Scientist: One isoleucine stands out on our target, a DUF3885 domain-containing protein from Cytophagales: it sits on a strand, ringed by side chains from a 63-residue minibinder.

The target sequence is MTVYPSKEWNKAQLKQHLIVIDHHLHEAAFNRNAPYTNVTQSLFIELLSLEGDLLQQAEQAGKRIDFLDEVGSNGKIQDITSLIYSMRQSVYNFNANRHTHENITVLVPDLNHFYGAGNGYFPNGLFFVCDHEDELAFFVGQDRIYFYRHLVRAFNEARTYLLATLNEQ

The starting binder is MTEDKLERIFEVAEELLELANQGMPYSELARIAQRKIRKILSPNERVIVELRPKRGNNLVFIV

How do they fit together?

Colleague: That residue is the target's Ile104. The binder's first helix lies across it and the nearby His99, His101 and Val106, while the binder's first strand pairs with the target's backbone at Asn103, Thr105 and Leu107. A binder loop reaches the target's helical Gln41. All structures and binding effects here are computed, and none has been tested by experiment.

Scientist: Take Ile9Tyr + Val49Asn. The binder's helical Ile9 rests on target Val106, and Val49, in its first strand, grazes Thr105 and Val106. What happens?

Colleague: That design is expected to be a weaker binder. It has no reliable pose, so I can only infer a cause: tyrosine may crowd the helix, or polar asparagine may suit the strand less well than valine.

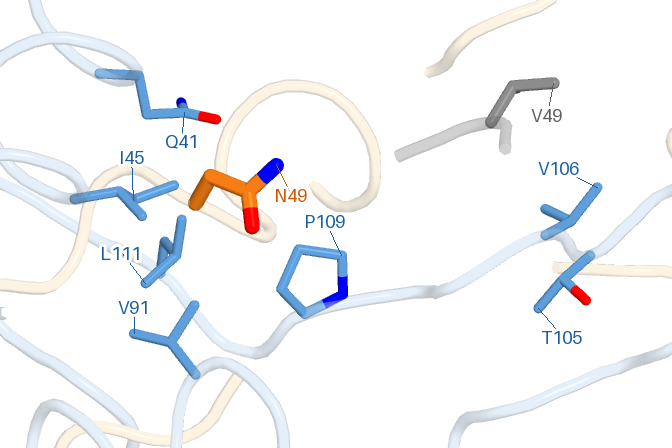
Val49Asn overlaid on the earlier pose near target Thr105 and Val106, with the old side chain gray, the new one orange and target residues blue. Throughout, dashed lines are the polar contacts of just the one model drawn; the text goes by what most predictions agree on, which may be fewer bonds.

Scientist: What about Phe10Tyr + Leu17Glu + Glu50Pro? Phe10 contacts target His99, His101, Ile104 and Val106, Leu17 touches Ile104, and Glu50's backbone hydrogen-bonds to Thr105.

Colleague: A predicted loss, with the binder's placement uncertain. Proline lacks the backbone NH used in strand pairing, and glutamate brings charge beside a greasy isoleucine. Either could matter, as could tyrosine's hydroxyl.

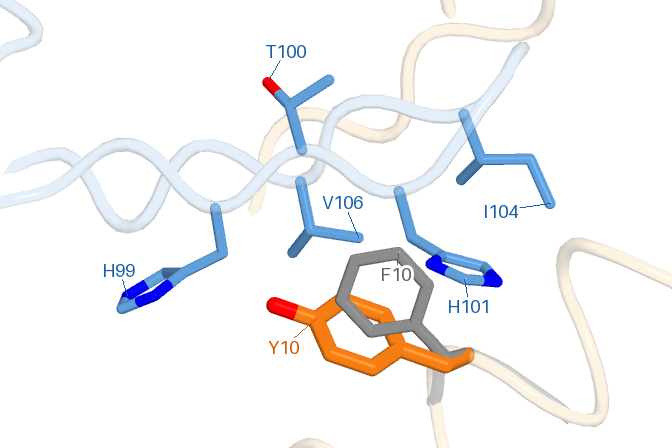
Phe10Tyr laid onto the earlier pose among target His99, His101, Ile104 and Val106.

Scientist: Consider Leu6Tyr + Ile48Arg. Helical Leu6 sits against target His99 and Val106. Ile48 pairs with Leu107's backbone and leans on Leu107 and Pro109.

Colleague: The modelled interaction gets weaker, and no dependable pose emerges. Arginine's charge seems ill suited to that nonpolar patch, though the bulkier residue at position 6 may share the blame.

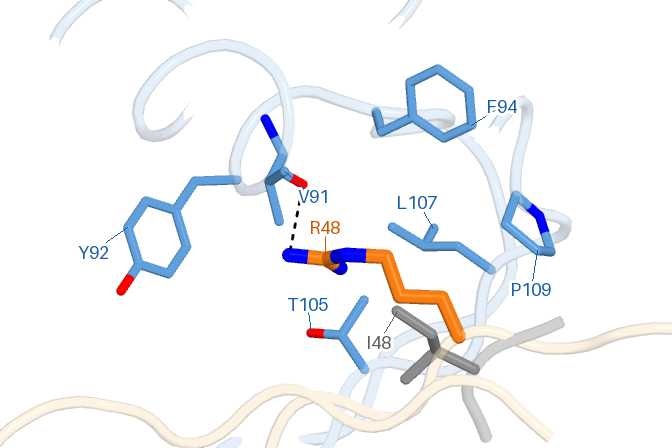
Ile48Arg beside target Tyr92, Leu107 and Pro109.

Scientist: And Arg46Thr + Leu51Ile? In the binder's loop, Arg46 touches target Tyr36 and Gln41 and hydrogen-bonds to Leu111's backbone. Leu51, in the strand, meets Ile104.

Colleague: A large predicted gain makes this the current lead. Thr46 both hydrogen-bonds to Gln41 and nestles against it, while Ile51 only brushes Asn103 and Ile104. Binder Arg38 gains a hydrogen bond and packing with target Asn38, and Phe10 reaches Thr100. A compact threonine may let the loop settle closer, but the swaps came together.

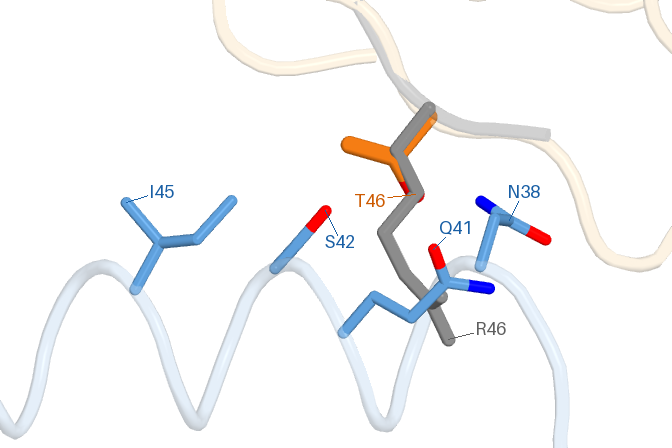
Arg46Thr near target Asn38, Gln41, Ser42 and Ile45, with the old binder laid onto the new pose.

Scientist: From that lead, how does Thr46Ser + Ile62Tyr do? Thr46 holds Gln41, and Ile62, in the binder's second strand, lies on the target's helical Ser42 and Ile45.

Colleague: The modelled interface deteriorates. Ser46 keeps the hydrogen bond but loses the packing, plausibly for want of threonine's methyl group. Tyr62 retains Ile45, gives up Ser42 and hydrogen-bonds to target Tyr92, while binder Val47 picks up Val106. Those additions apparently don't compensate.

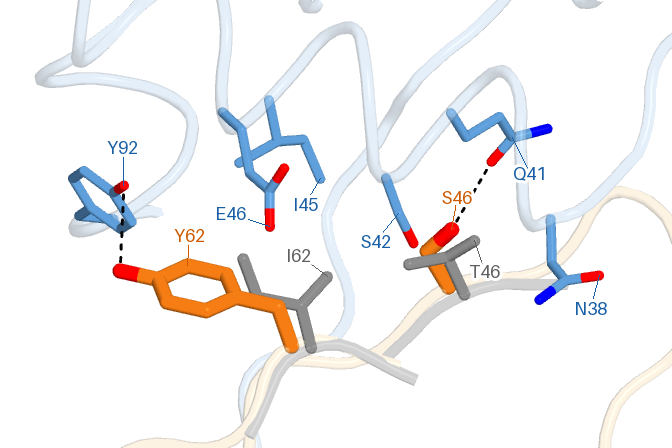
Thr46Ser and Ile62Tyr with target Gln41, Ser42, Ile45 and Tyr92.

Scientist: Suppose we make Leu6Ala + Phe10Val + Glu45Asp. Leu6 touches target His99, Phe10 spans His99 through His101 plus Ile104 and Val106, and the binder's loop residue Glu45 skims Asn38 and Gln41.

Colleague: Predicted binding weakens. Ala6 still meets His99, but Val10 keeps only His101 and Ile104, and Asp45 just grazes Asn38. Leu17 leaves Ile104, and binder Arg38 and Pro43 lose their hydrogen bonds to target Asn38. Shrinking these side chains together may loosen the whole fit.

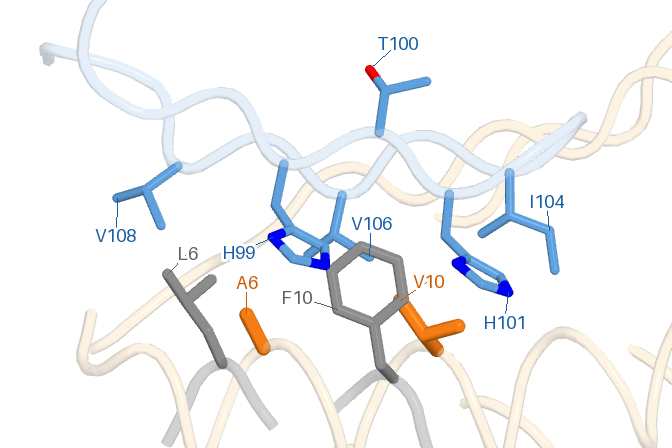
Phe10Val and Leu6Ala facing target His99, His101, Ile104 and Val106.

Scientist: What of Asp4Glu + Asn44Asp + Thr46Gly? Helical Asp4 has no lasting target contact, while loop residues Asn44 and Thr46 hydrogen-bond to Gln41, the former through a backbone contact.

Colleague: The result is a predicted loss. Glu4 stays out of the interface, Asp44 only brushes target Tyr36, and Gly46 makes glancing contact with Gln41, Val108 and Pro109. Losing both hydrogen bonds to Gln41 is the likely cost.

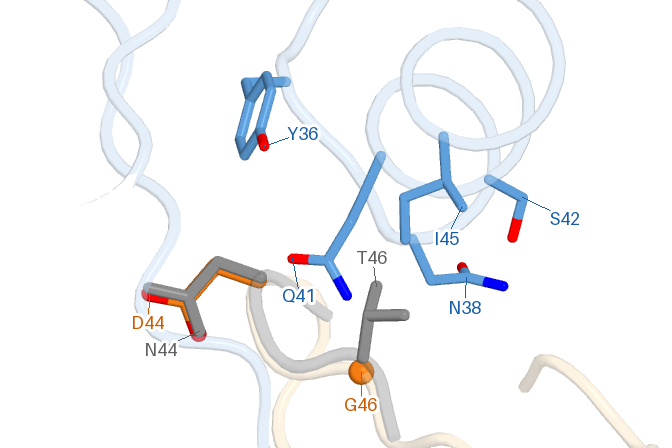
Thr46Gly and Asn44Asp near target Tyr36, Asn38 and Gln41.

Scientist: Then Leu6Ile + Ala13Tyr + Glu50Asp? Leu6 is on target His99, helical Ala13 on Ile104, and Glu50 pairs with Thr105.

Colleague: The modelled interaction gets much weaker, leaving no trustworthy pose. Tyrosine may not fit where alanine meets Ile104. Isoleucine is also less comfortable in helices than leucine, and aspartate is a poor strand former, so all three are suspects.

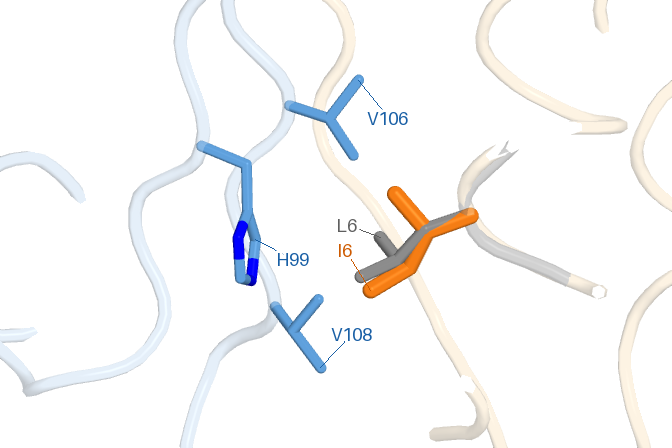
Leu6Ile overlaid on the earlier pose beside target His99, Val106 and Val108.

Scientist: How about Arg38His + Val49Asp? Arg38, in the binder's second helix, hydrogen-bonds and packs with target Asn38. Val49 lightly touches Thr105 and Val106.

Colleague: Expect a far weaker binder, whose position can't be pinned down. Histidine may fall short of Asn38. Both polar replacements for Val49 appear in losing designs, so it may support the binder's own strand, though neither swap was made alone.

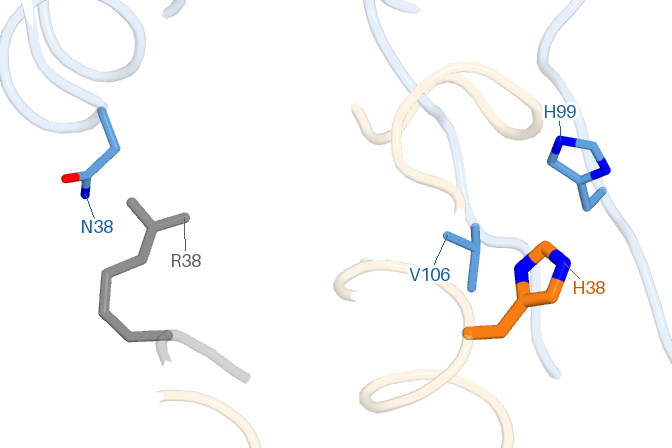
Arg38His laid onto the earlier pose, with target Asn38, His99 and Val106.

Scientist: Take Thr2Ser + Ile9Thr. Thr2, at the binder's N-terminus, has no steady partner, and Ile9 rests on target Val106.

Colleague: The modelled interface improves, and this becomes the current lead. Ser2 remains free and Thr9 keeps Val106. Binder Glu50 gains a salt bridge to target Arg98, while Ile48 loses touch with target Ile45. A smaller residue at position 9 might reseat the helix, but the local contacts don't explain the gain.

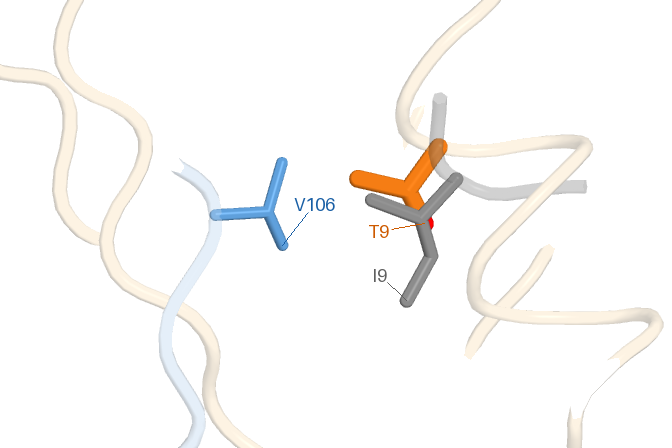
Ile9Thr next to target Val106.

Scientist: What does Phe10Thr + Pro43Asp do to that lead? Phe10 covers target His99, His101, Ile104 and Val106, and Pro43, in the loop, makes a backbone hydrogen bond with Asn38.

Colleague: Predicted binding is essentially unchanged, so the lead stays. Thr10 only skims His99, Ile104 and Val106, and Asp43 keeps the backbone bond. Leu6 loses Val106 and the salt bridge disappears, but binder Glu14 now hydrogen-bonds to His101. That bond or Asp43 may offset the missing ring, which seems dispensable here.

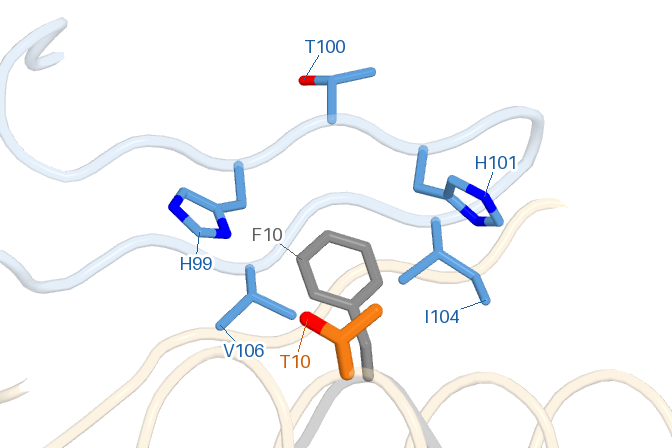
Phe10Thr among target His99, His101, Ile104 and Val106.

Scientist: And Leu6His + Phe10Ser + Thr46Phe? Leu6 and Phe10 share target His99 and Val106, while Thr46 lies against Gln41.

Colleague: A large predicted loss, without a reliable pose. The helix gives up two nonpolar side chains at once, and phenylalanine may be too bulky beside Gln41. Their effects can't be separated.

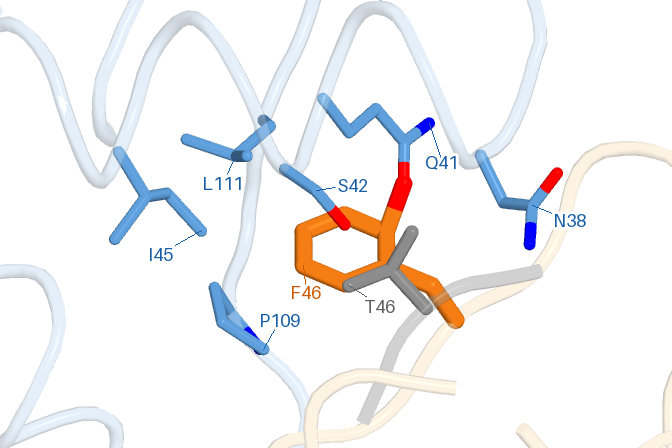
Thr46Phe near target Asn38, Gln41, Ser42 and Ile45.

Scientist: Consider Ala13Gly + Ile48Val. Ala13 touches target Ile104. Ile48 contacts Tyr92, Leu107 and Pro109 and pairs with Leu107's backbone.

Colleague: The modelled interface deteriorates sharply. Gly13 hardly reaches Ile104, although binder Ile51 now rests there. Val48 keeps Tyr92, Leu107 and the backbone bond but loses Pro109. Each swap removes just one carbon, which suggests a close fit, and glycine may also destabilize the helix.

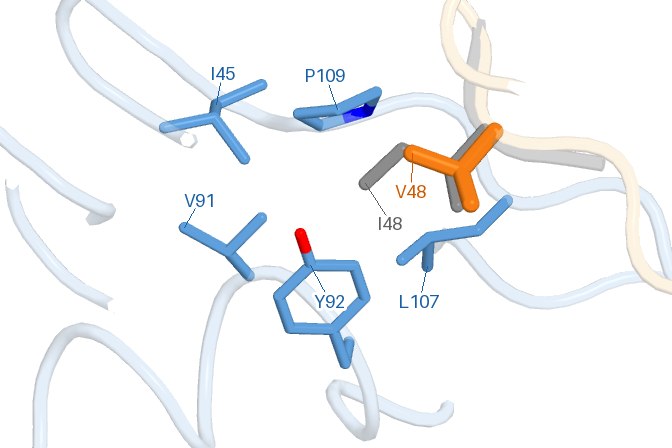
Ile48Val beside target Tyr92, Leu107 and Pro109.

Scientist: What about Glu45Tyr + Ile51Phe? Binder Glu45 grazes target Asn38, and Ile51 grazes Asn103 and Ile104.

Colleague: It is expected to be a much weaker binder, with no settled placement. Such light contacts explain little, though either ring might crowd the interface or disturb the binder's fold.

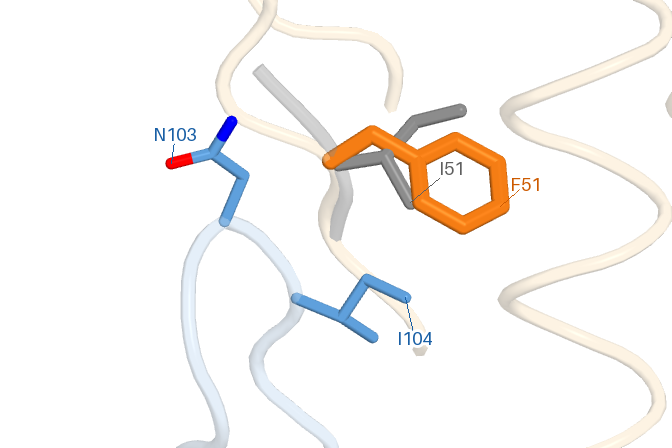
Ile51Phe near target Asn103 and Ile104.

Scientist: How does Thr9Val + Pro43Val fare? Thr9 meets target Val106, and Pro43 has its backbone bond to Asn38.

Colleague: The modelled interaction holds about level, and the lead is kept. Both contacts persist, and Val43 adds target Thr37. Binder Val47 and Ile48 pick up Val106 and Ile45 respectively, while the Glu50 salt bridge goes. Valine is shaped like threonine, and a backbone bond can survive a side-chain change, which may explain the tolerance.

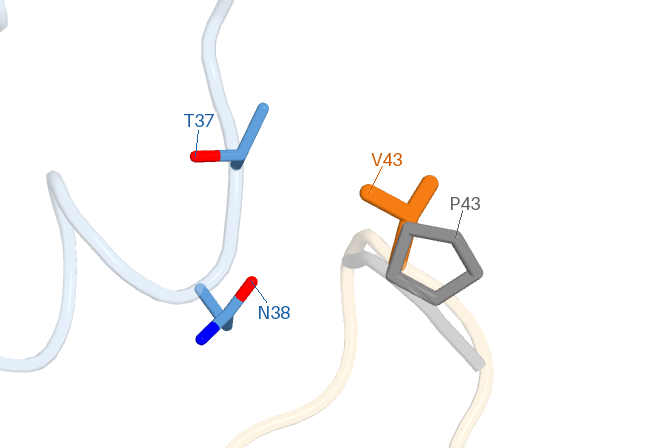
Pro43Val with target Thr37 and Asn38.

Scientist: Suppose we restore two starting residues with Thr46Arg + Ile51Leu. Thr46 rests on target Gln41, and Ile51 brushes Asn103 and Ile104.

Colleague: The predicted loss is large. Arg46 still touches Gln41, Leu51 packs against Ile104 and Val47 gains Val106. However, binder Arg38 and Pro43 lose their hold on target Asn38, and the salt bridge breaks. The long arginine may push the loop away from that region.

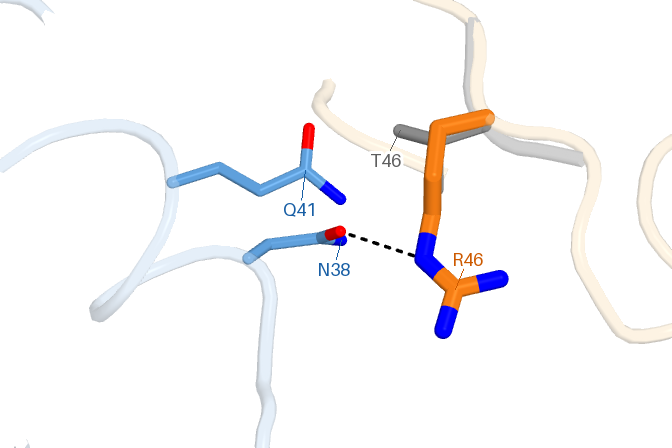
Thr46Arg near target Asn38 and Gln41, with the old binder laid onto the new pose.

Scientist: And Glu45Tyr + Ile51Gln, again replacing the light contacts with target Asn38, Asn103 and Ile104?

Colleague: Modelled binding falls steeply, and the pose is uncertain. Tyr45 is common to this design and the one with Phe51, which makes it a suspect. Still, polar glutamine could be a poor neighbor for Ile104 in its own right.

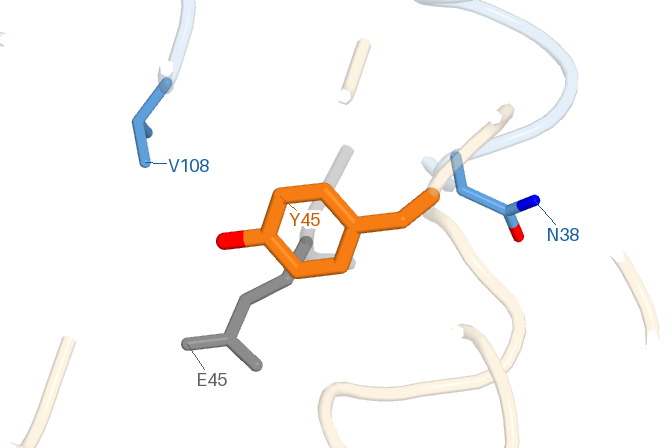
Glu45Tyr overlaid on the earlier pose, with target Asn38 and Val108.

Scientist: What happens with Glu14Met + Ile48Tyr? Helical Glu14 lies against target Ile104, and Ile48 sits among Tyr92, Leu107 and Pro109.

Colleague: The modelled interaction becomes far weaker, with no convincing pose. Tyrosine may overfill the space. Arginine, valine and tyrosine at position 48 all accompany predicted losses, suggesting isoleucine has the fitting size and character, although Met14 could contribute here.

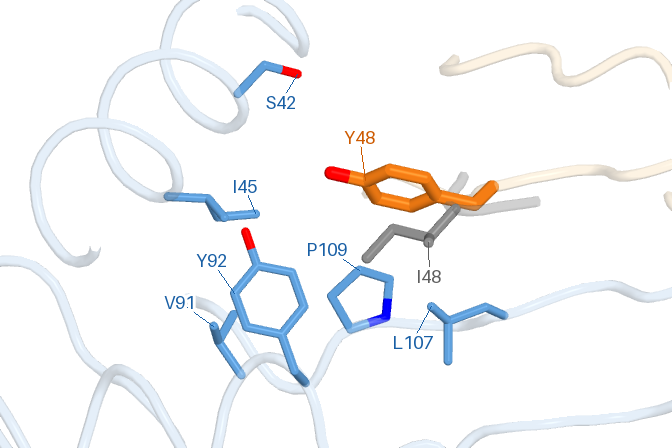
Ile48Tyr among target Ile45, Tyr92, Leu107 and Pro109.

Scientist: Take Pro43Asp + Asn44Ser + Ile51Leu. Pro43 and Asn44 make backbone hydrogen bonds with target Asn38 and Gln41, and Ile51 skims Asn103 and Ile104.

Colleague: This is expected to be a stronger binder, and it becomes the current lead. Asp43 and Ser44 preserve both bonds, and Leu51 rests more fully on Ile104. That packing or a more relaxed loop may help, but no swap is isolated. Since Leu51 is tolerated here, Arg46 looks the likelier cause of the earlier loss with Thr46Arg + Ile51Leu.

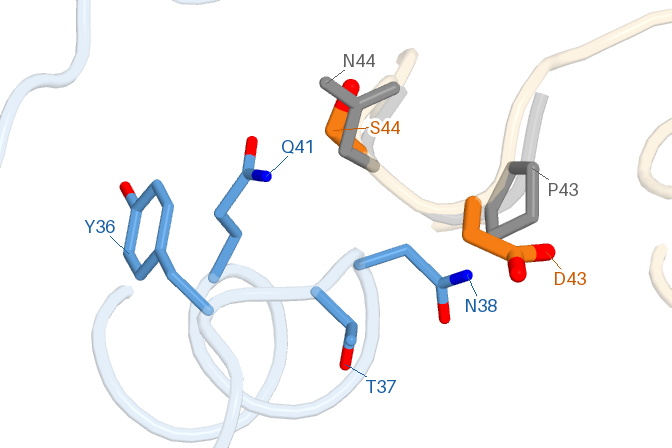
Asn44Ser and Pro43Asp beside target Tyr36, Thr37, Asn38 and Gln41.

Scientist: Which design is best overall?

Colleague: That one, with a confidently modelled interface and a large predicted gain over the start. It carries Thr2Ser + Ile9Thr + Pro43Asp + Asn44Ser + Arg46Thr, with position 51 back to leucine.

Its sequence is MSEDKLERTFEVAEELLELANQGMPYSELARIAQRKIRKILSDSETVIVELRPKRGNNLVFIV

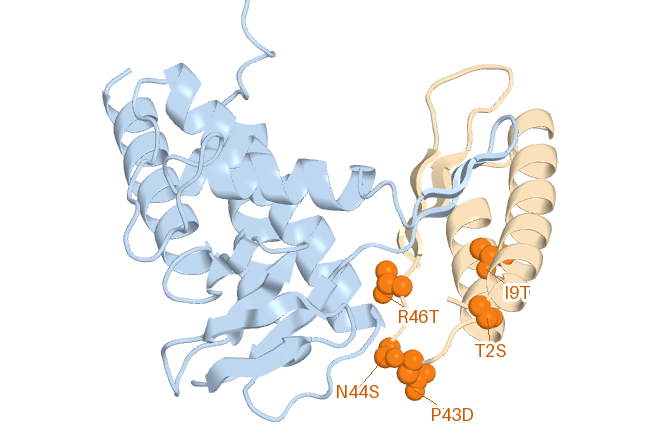
The final complex, with the target pale blue, the binder pale orange and side chains that differ from the start as orange spheres.

Scientist: So what does this target want from a binder?

Colleague: The predictions favor a strand whose backbone at binder positions 48, 50 and 52 pairs with target Leu107, Thr105 and Asn103. They favor isoleucine at 48 against Tyr92, Leu107 and Pro109, valine at 49, and leucine or isoleucine at 51 near Ile104. Glu50's salt bridge to Arg98 appears optional.

On the binder's helix, the favored set is Leu6 on target His99 and Val106, a small branched residue at 9, and Ala13 and Leu17 on Ile104. Phe10 covers the most surface, though threonine is tolerated in one combination.

In the loop, the predictions favor Thr46, compact and able both to hydrogen-bond and to pack with target Gln41. Positions 43 and 44 contribute hydrogen bonds involving the backbone, with 43 accepting varied side chains. Nearby, the best design keeps Arg38 on target Asn38 and Ile62 on Ser42 and Ile45.

They disfavor new aromatic bulk at 6, 9, 13, 45, 46, 48 or 51, arginine at 46 or 48, polar residues at 49, proline in the paired strand, and glycine at 13 or 46. Every swap came with others, so each preference remains an inference.